User: A tryptophan on a strand marks this site on the target, a HicB family protein from Actinomycetes.

Target: MSMNTSVIVNHYSYRVQWSAEDGEYVGTCAELPGLSWLDESPAKTLNGIQKVAGEAVADMEANGGKIPEPYGPLFV

Starting nanobody: QLQLVESGGGLVQAGGSMRLSCAASGTISNGLVGWHRQAPGKQRELVAKIAVKRAYYDDSVKGRFTISRDNTKNTVYLQMNSLKVEDTAVYYCAAATVEGEPKRYWGQGTQVTVSS

A model of the two together, with the target as the first chain:
């Protein structure tokens, strides 16, 4: 049974935060620690980290790895 | 605590090629890494960045430069082809981590000089 990785990635918990030190926005994904994307606007940052997460999940799936389950709406 | 060390810079004639390397003291895996450059009298500017397989290139280097990494060596590369005099700059490696306190780390830089 194949899994739709774009759907799963859309359900992940993303954070976009301003970094005064870097002068950019920082995007992170809670289910995929260690991934980030920095960009000049919140929209570009969210788009970037979502695409990076999609590529990471696709690589994990191609290599037979387990795909993290979304934490859901109660993630803090 | 993450240390980045650039190498591979030097003098090259216009039209030539050069590969920069950036060795990381710790694991950089799929995290965001990039190259910036600063020419004399100018602000540091982004050249290229990559996370996982998503790469971005400044318009001035698209088609000529390629960023890549080898996670088994904790090393980031910048392949520079068709070099121009305006590519002359100090090139800095950067890596972003989110372990503990989110932070971007910089190397000390390597000089690239393109002569006509």
């Amino acid at each position: 049974m194949s899994m739709n990785t774009s759907v799963i990635v859309n359900h992940y918990s993303y954070r976009v935060q301003w970094s005064a030190e870097d002068g950019e926005y920082v995007g992170t994904c809670a289910e995929l620690p260690g991934l980030s994307w920095l960009d000049e606007s919140p929209a570009k940052t969210l788009n970037g980290i979502q695409k990076v997460a999609g590529e990471a999940v696709a690589d994990m799936e191609a290599n037979g790895g387990k795909i993290p389950e979304p934490y859901g709406p109660l993630f803090v | 605590q993450l240390q980045l060390v650039e190498s591979g810079g030097g003098l090259v004639q216009a039209g030539g090629s050069m590969r920069l390397s950036c060795a990381a003291s710790g694991t950089i895996s799929n995290g965001l890494v990039g190259w910036h450059r600063q020419a004399p009298g100018k602000q540091r500017e982004l050249v290229a960045k990559i996370a996982v397989k998503r790469a971005y290139y400044d318009d001035s280097v698209k088609g000529r430069f390629t960023i890549s990494r080898d996670n088994t060596k904790n090393t980031v590369y910048l392949q520079m082809n068709s070099l121009k005099v305006e590519d002359t700059a100090v090139y800095y490696c950067a890596a972003a981590t989110v372990e503990g306190e989110p932070k971007r780390y910089w190397g000390q830089g390597t000089q690239v000089t393109v002569s006509s």

Expert: That is target W37, touched by binder L32 in CDR1 and K49, A51, R54 and Y56 in CDR2, numbering each chain sequentially. All structures and binding outcomes here are computed, with none measured. Each variant modifies the baseline, the best design so far.

User: Binder K53 salt-bridges target D59, while T97 has no steady contact. Claim: K53H with T97V leaves predicted binding about equal. True or false?

Expert: False; predicted binding is far better, making this the baseline. H53 packs against target E55 and D59 and hydrogen-bonds D59, while binder V98 gains target T28. The ring plausibly suits this helix, though T97V may contribute.

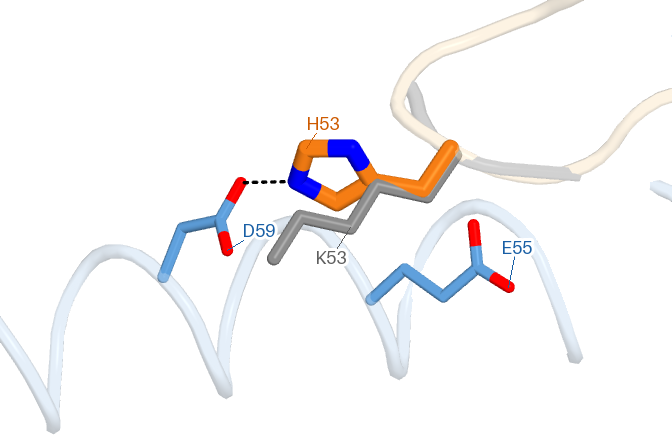
K53H beside target E55 and D59, with the old side chain gray, the new orange and target residues blue. In every panel, a dashed line is a polar contact in that particular model; the description keeps to bonds found in a majority of the models.

User: Is the binder improved by reversing H53 at that helix, H53K, and adding P102R, where proline touches target V26?

Expert: It appears not; predicted binding worsens greatly. R102 salt-bridges target D22, but binder K49 loses its bridge to target D39, and V98 its packing. Those losses and the missing histidine may outweigh the gain.

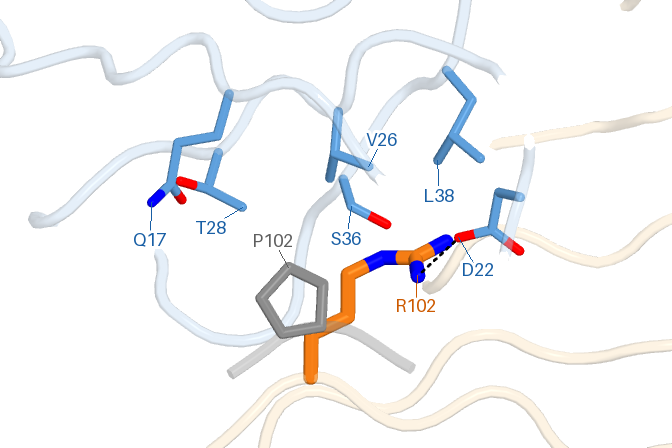
P102R near target D22, V26 and L38.

User: Binder V52 touches target V52, E55 and A56; binder R54 touches target W37, K51 and V52. Your verdict on V52Y with R54F: help, hindrance or neither?

Expert: Neither, really, in the prediction, so the baseline stays. F54 keeps that packing and Y52 reaches target L35 and D59, but binder H53 loses its hydrogen bonds. Gains and losses may cancel.

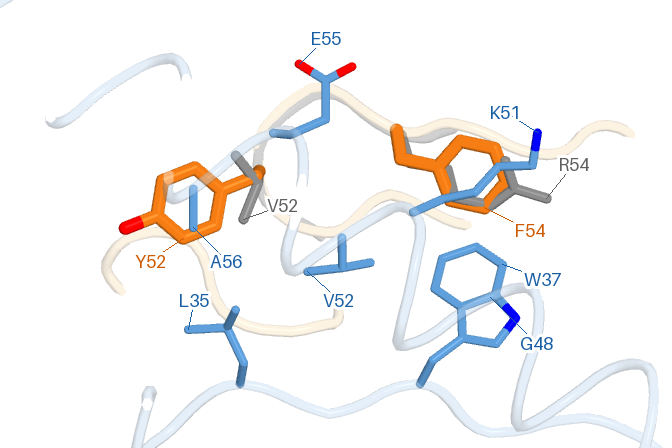
R54F and V52Y near target W37, K51 and E55.

User: Binder L32, A51 and R54 all touch target W37. True or false: L32V, A51W and R54K leave predicted binding about equal?

Expert: False; it is predicted to be far worse. No reliable pose emerges, so new contacts are unknown. Tryptophan may overfill the alanine's space.

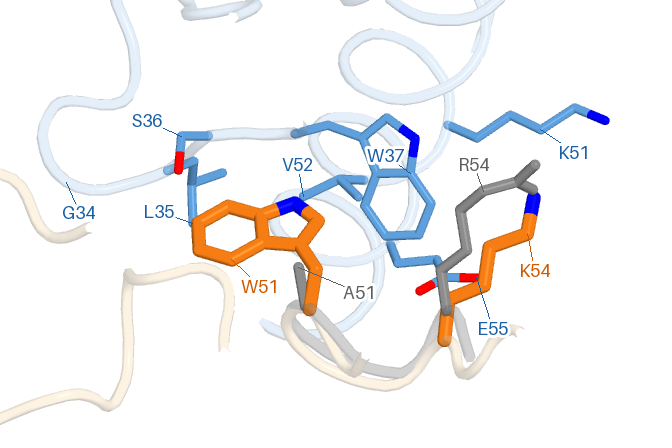
R54K and A51W overlaid on the baseline pose, near target W37 and V52.

User: Binder K49 contacts target W37, L38 and D39, and A51 meets target W37 and V52. Do K49M and A51V improve things?

Expert: It appears not; modelled binding drops sharply, with no dependable placement. Methionine cannot supply lysine's salt bridge or its hydrogen bond to the target's L38 backbone, and valine may crowd the site.

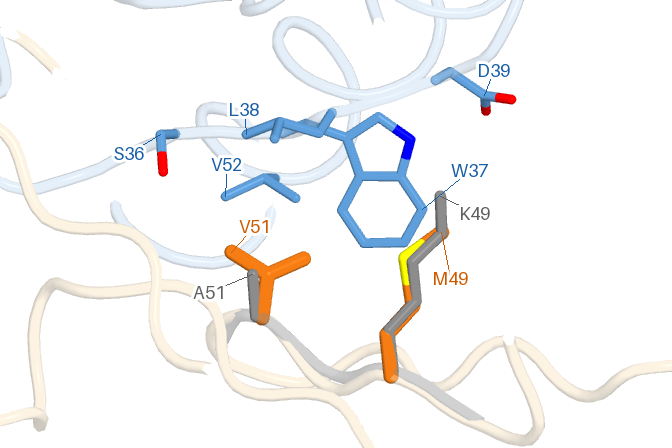
K49M and A51V overlaid on the baseline pose, near target W37, L38 and D39.

User: Binder R54 lies against target W37, and R104 salt-bridges target E24. Are R54A and R104Y a help, a hindrance or neither?

Expert: A large predicted hindrance. The pose is uncertain, perhaps because packing and a charge pair are removed together.

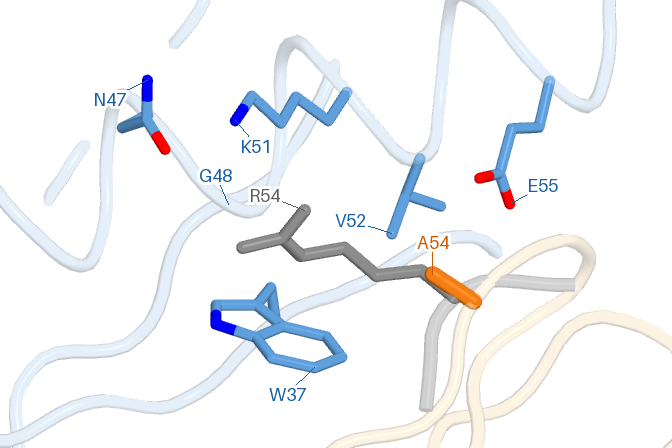
R54A overlaid on the baseline pose, near target W37 and K51.

User: L32P, K49Y and R54H each replace a neighbor of target W37. Claim: variant and baseline bind about equally in the model.

Expert: False; the variant is expected to bind far worse, and has no convincing pose. Proline may distort CDR1, while tyrosine lacks lysine's charge.

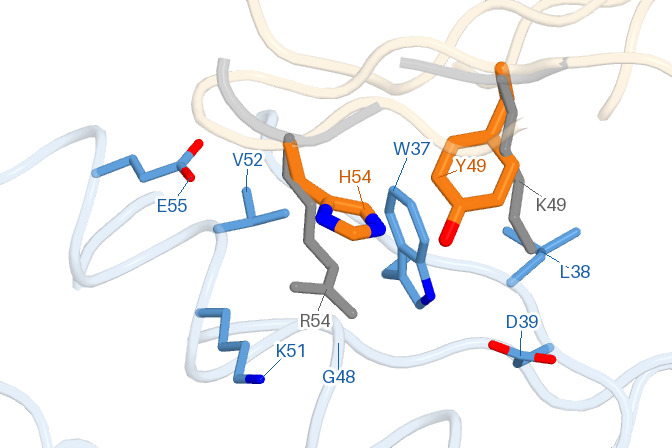
R54H and K49Y overlaid on the baseline pose, near target W37 and D39.

User: Is the binder improved by H53R, V98L and R104S? The old residues touch target D59, T28 and E24, respectively.

Expert: It appears not; predicted binding falls steeply. Losing the histidine ring or the bridge to target E24 could matter, but there is no trustworthy structure to explain it.

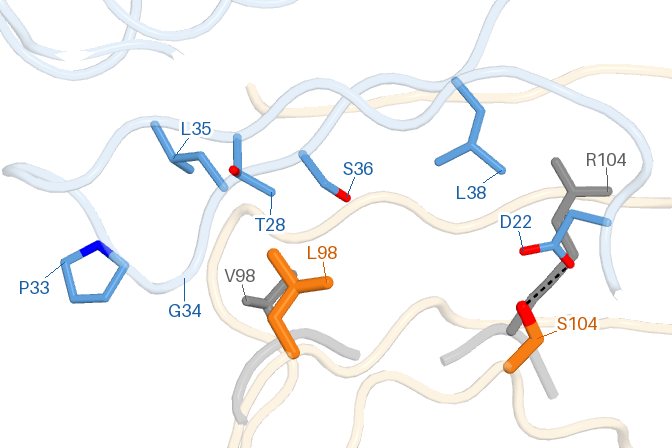
V98L and R104S near target D22, T28 and G34.

User: Binder N30 grazes target L35, L32 meets target W37 and L38, and V52 rests on the target helix. Your verdict on N30D, L32P and V52Y?

Expert: A major hindrance, computationally, leaving the placement unresolved. Proline may again strain the loop, and aspartate may suit this acidic target poorly.

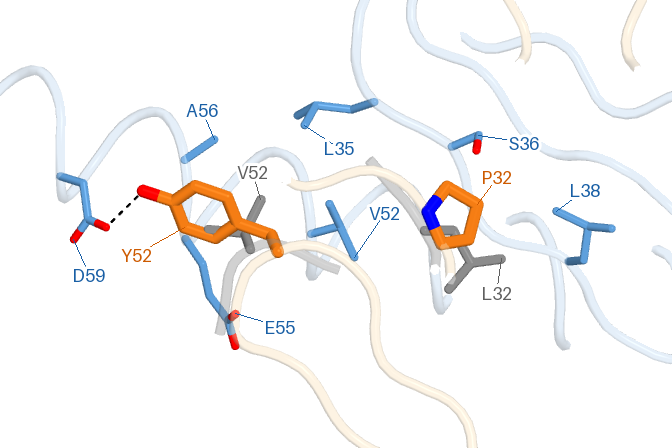
V52Y and L32P near target L35, L38 and E55.

User: N30S, L32H and R104E change those same CDR1 positions and the partner of target E24. True or false: predicted binding stays about level?

Expert: False; it is predicted to be far weaker, without a settled pose. Glutamate probably repels target D22 and E24, and histidine may pack less well than leucine.

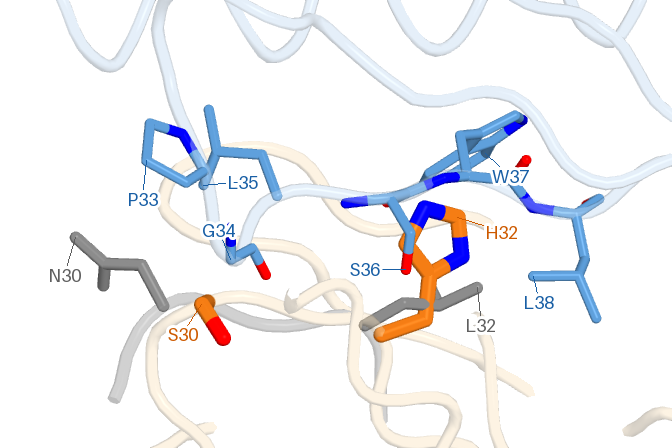
L32H and N30S overlaid on the baseline pose, near target L35, W37 and L38.

User: Do N30L, H53Y and V98S improve the binder? The old residues sit by target L35, D59 and T28, respectively.

Expert: It appears not; modelled binding worsens. L30 packs against target G34 and L35, and Y53 and S98 keep their predecessors' contacts, but binder K49 loses its salt bridge. That loss, or serine's smaller nonpolar surface, may be responsible.

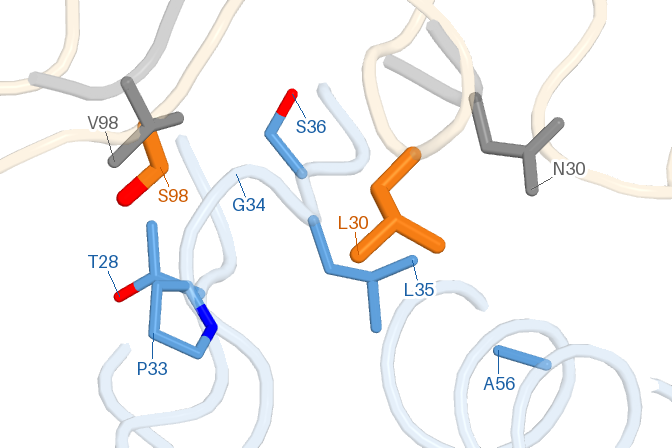
V98S and N30L near target T28, G34 and L35.

User: Binder P102 touches target V26, and R104 contacts target D22 and E24. Would P102G with R104Y help, hinder or neither?

Expert: Hinder greatly, by prediction, with no clear docking arrangement. Glycine may loosen CDR3 just as it loses a charged anchor.

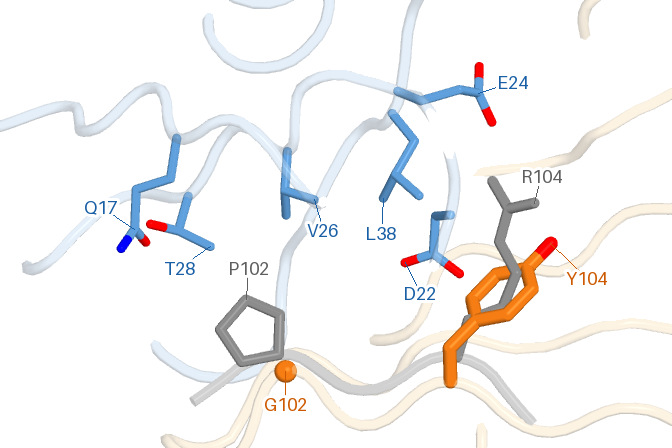
R104Y and P102G overlaid on the baseline pose, near target D22, E24 and V26.

User: Binder G31 brushes target G34, while binder V52 and R54 meet the helix. Claim: G31Y, V52L and R54W leave predicted binding about equal.

Expert: False; predicted binding is far poorer, and the pose is unreliable. Every substitution adds bulk, so crowding is plausible.

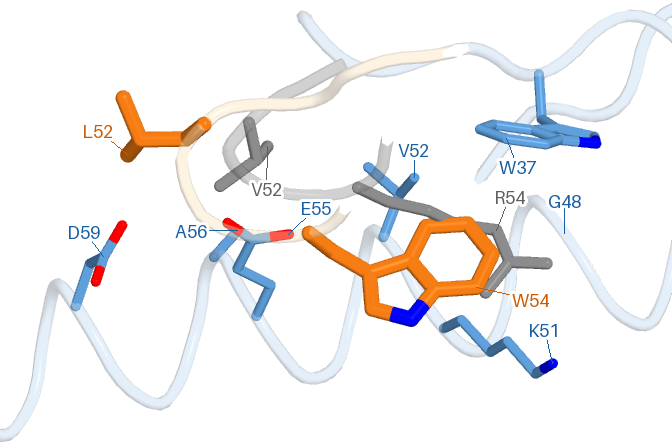
R54W and V52L near target W37, V52 and E55.

User: Binder N30 grazes target L35, A96 skims target S36 and L38, and V98 touches target T28 and G34. Do N30K, A96Y and V98L improve things?

Expert: It appears so; predicted binding improves, and this becomes the baseline. K30 packs against target G34 and L35, Y96 against target V26 and L38, and L98 adds target S36. Larger side chains probably fill loosely packed space, though none can be credited alone.

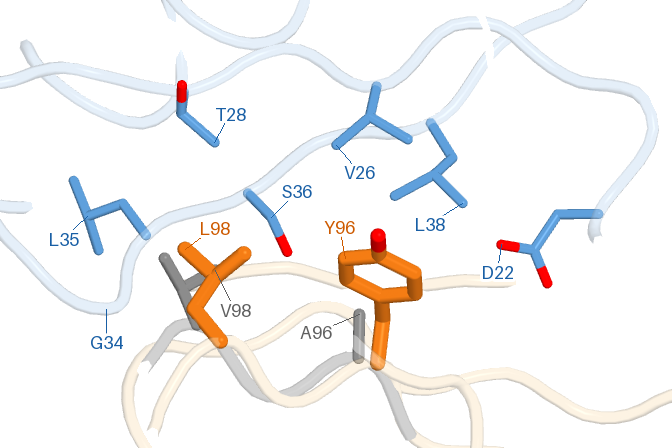
V98L and A96Y near target V26, T28 and L38.

User: Your verdict on H53K, A55T and Y96I? Binder H53 hydrogen-bonds target D59, A55 has no steady partner, and Y96 covers target V26 and L38.

Expert: A strong predicted hindrance. K53 salt-bridges target D59 and T55 brushes target W37, but I96 loses target V26, and the bridges to target D39 and E24 disappear. Both rings may fit better than their replacements.

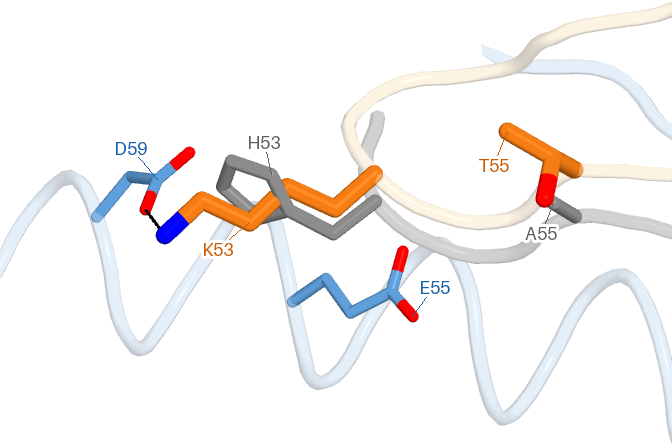
H53K and A55T with target E55 and D59.

User: Binder R54 packs against target W37, K51 and V52, close to that lysine's positive charge. True or false: R54F with V97T, at a position without steady contacts, leaves predicted binding about equal?

Expert: False; the variant is predicted to bind better and becomes the baseline. F54 retains the packing without the like charge, and binder K103 gains a salt bridge to target E21. Relieved repulsion may help, but V97T accompanies it, and R54F brings no net gain alongside V52Y.

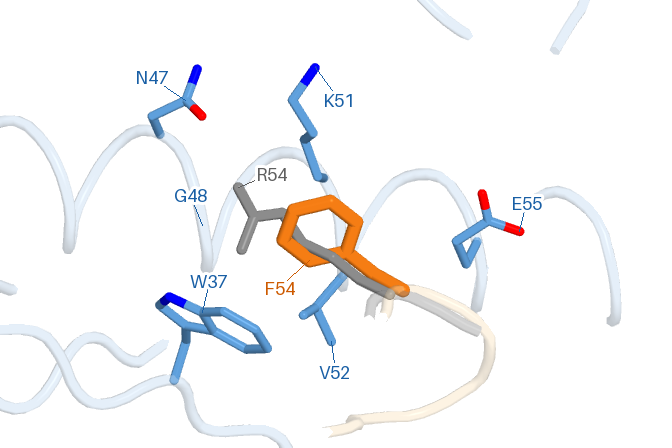
R54F near target W37, K51 and V52.

User: Binder K103 and R104 salt-bridge target E21 and E24. Is the binder improved by K103N and R104H?

Expert: It appears not; computed binding is far worse. N103 only grazes target E21, and H104 hydrogen-bonds target D22. Such polar contacts apparently cannot replace the charge pairs.

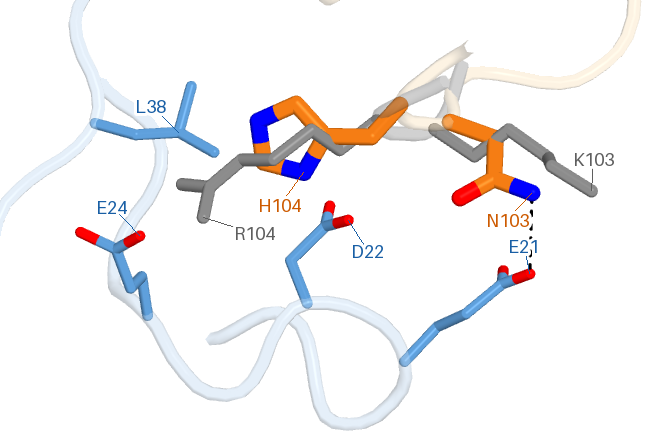
R104H and K103N near target E21, D22 and E24.

User: Binder A51 and F54 touch target W37 and V52; Y96 now spans target D22, V26, S36 and L38. Are A51G, F54V and Y96F a help, a hindrance or neither?

Expert: A large hindrance in the model. G51 scarcely reaches its partners, V54 loses target K51 and V52, and F96 loses target D22. Thinner packing likely outweighs the new backbone hydrogen bonds.

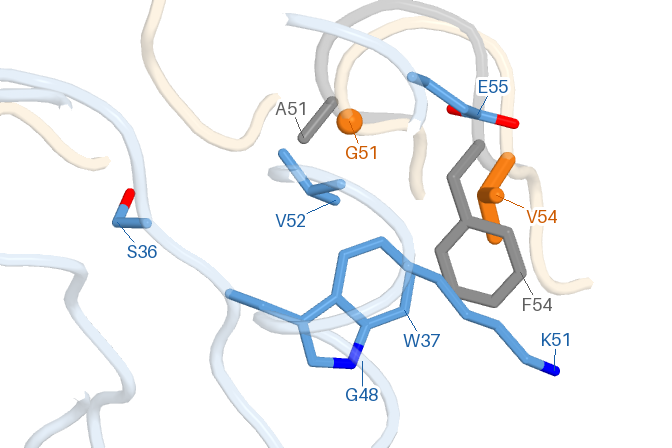
F54V and A51G near target W37, K51 and V52.

User: Binder L32 touches target W37 and L38, and R104 bridges to target E24. Claim: L32V with R104G roughly matches the baseline's predicted binding.

Expert: False; expected binding is far worse, with no credible pose. Valine may fall short of the target strand, and glycine removes the charge.

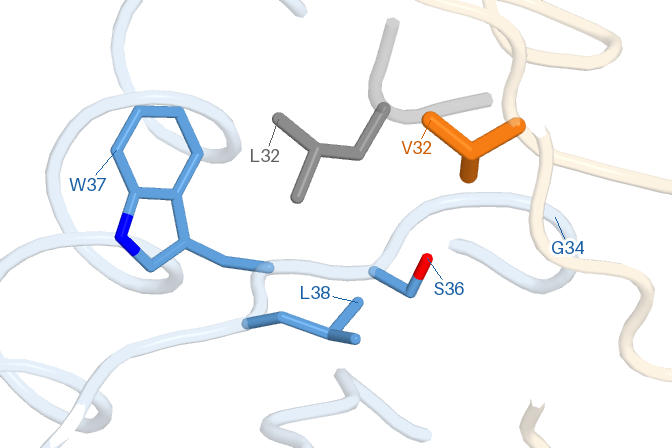
L32V overlaid on the baseline pose, near target W37 and L38.

User: Which design comes out best, and what does this target want?

Expert: The best carries N30K, K53H, R54F, A96Y and V98L, with T97 restored. It is predicted to bind far better than the start, with a confidently modelled interface.

Final nanobody: QLQLVESGGGLVQAGGSMRLSCAASGTISKGLVGWHRQAPGKQRELVAKIAVHFAYYDDSVKGRFTISRDNTKNTVYLQMNSLKVEDTAVYYCAAYTLEGEPKRYWGQGTQVTVSS

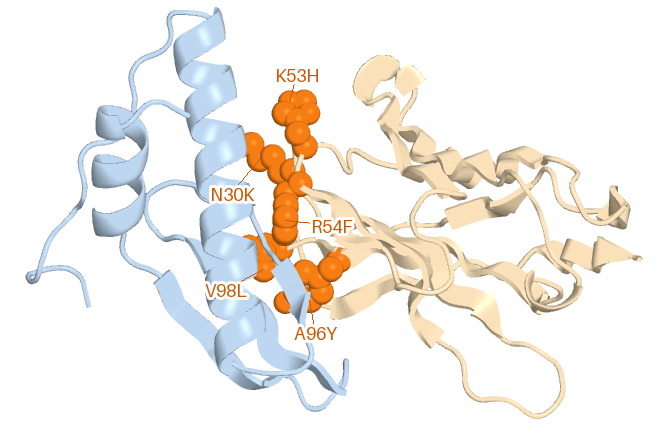
The final complex, with the target pale blue, the binder pale orange and side chains changed from the start as orange spheres.

The predictions favor surrounding target W37 with binder L32, a small A51, aromatic F54 and Y56, and K49, which also pairs with target D39. Along the helix, they favor a compact binder V52 and an H53 that hydrogen-bonds target D59. Binder K30, Y96 and L98 supply fuller packing over the neighboring strands and loop, while positive K103 and R104 meet target E21 and E24.

They disfavor removing the charges at binder 49, 103 and 104, replacing L32, resizing A51 or shrinking F54. Because every variant combines substitutions, each single-position preference remains an inference.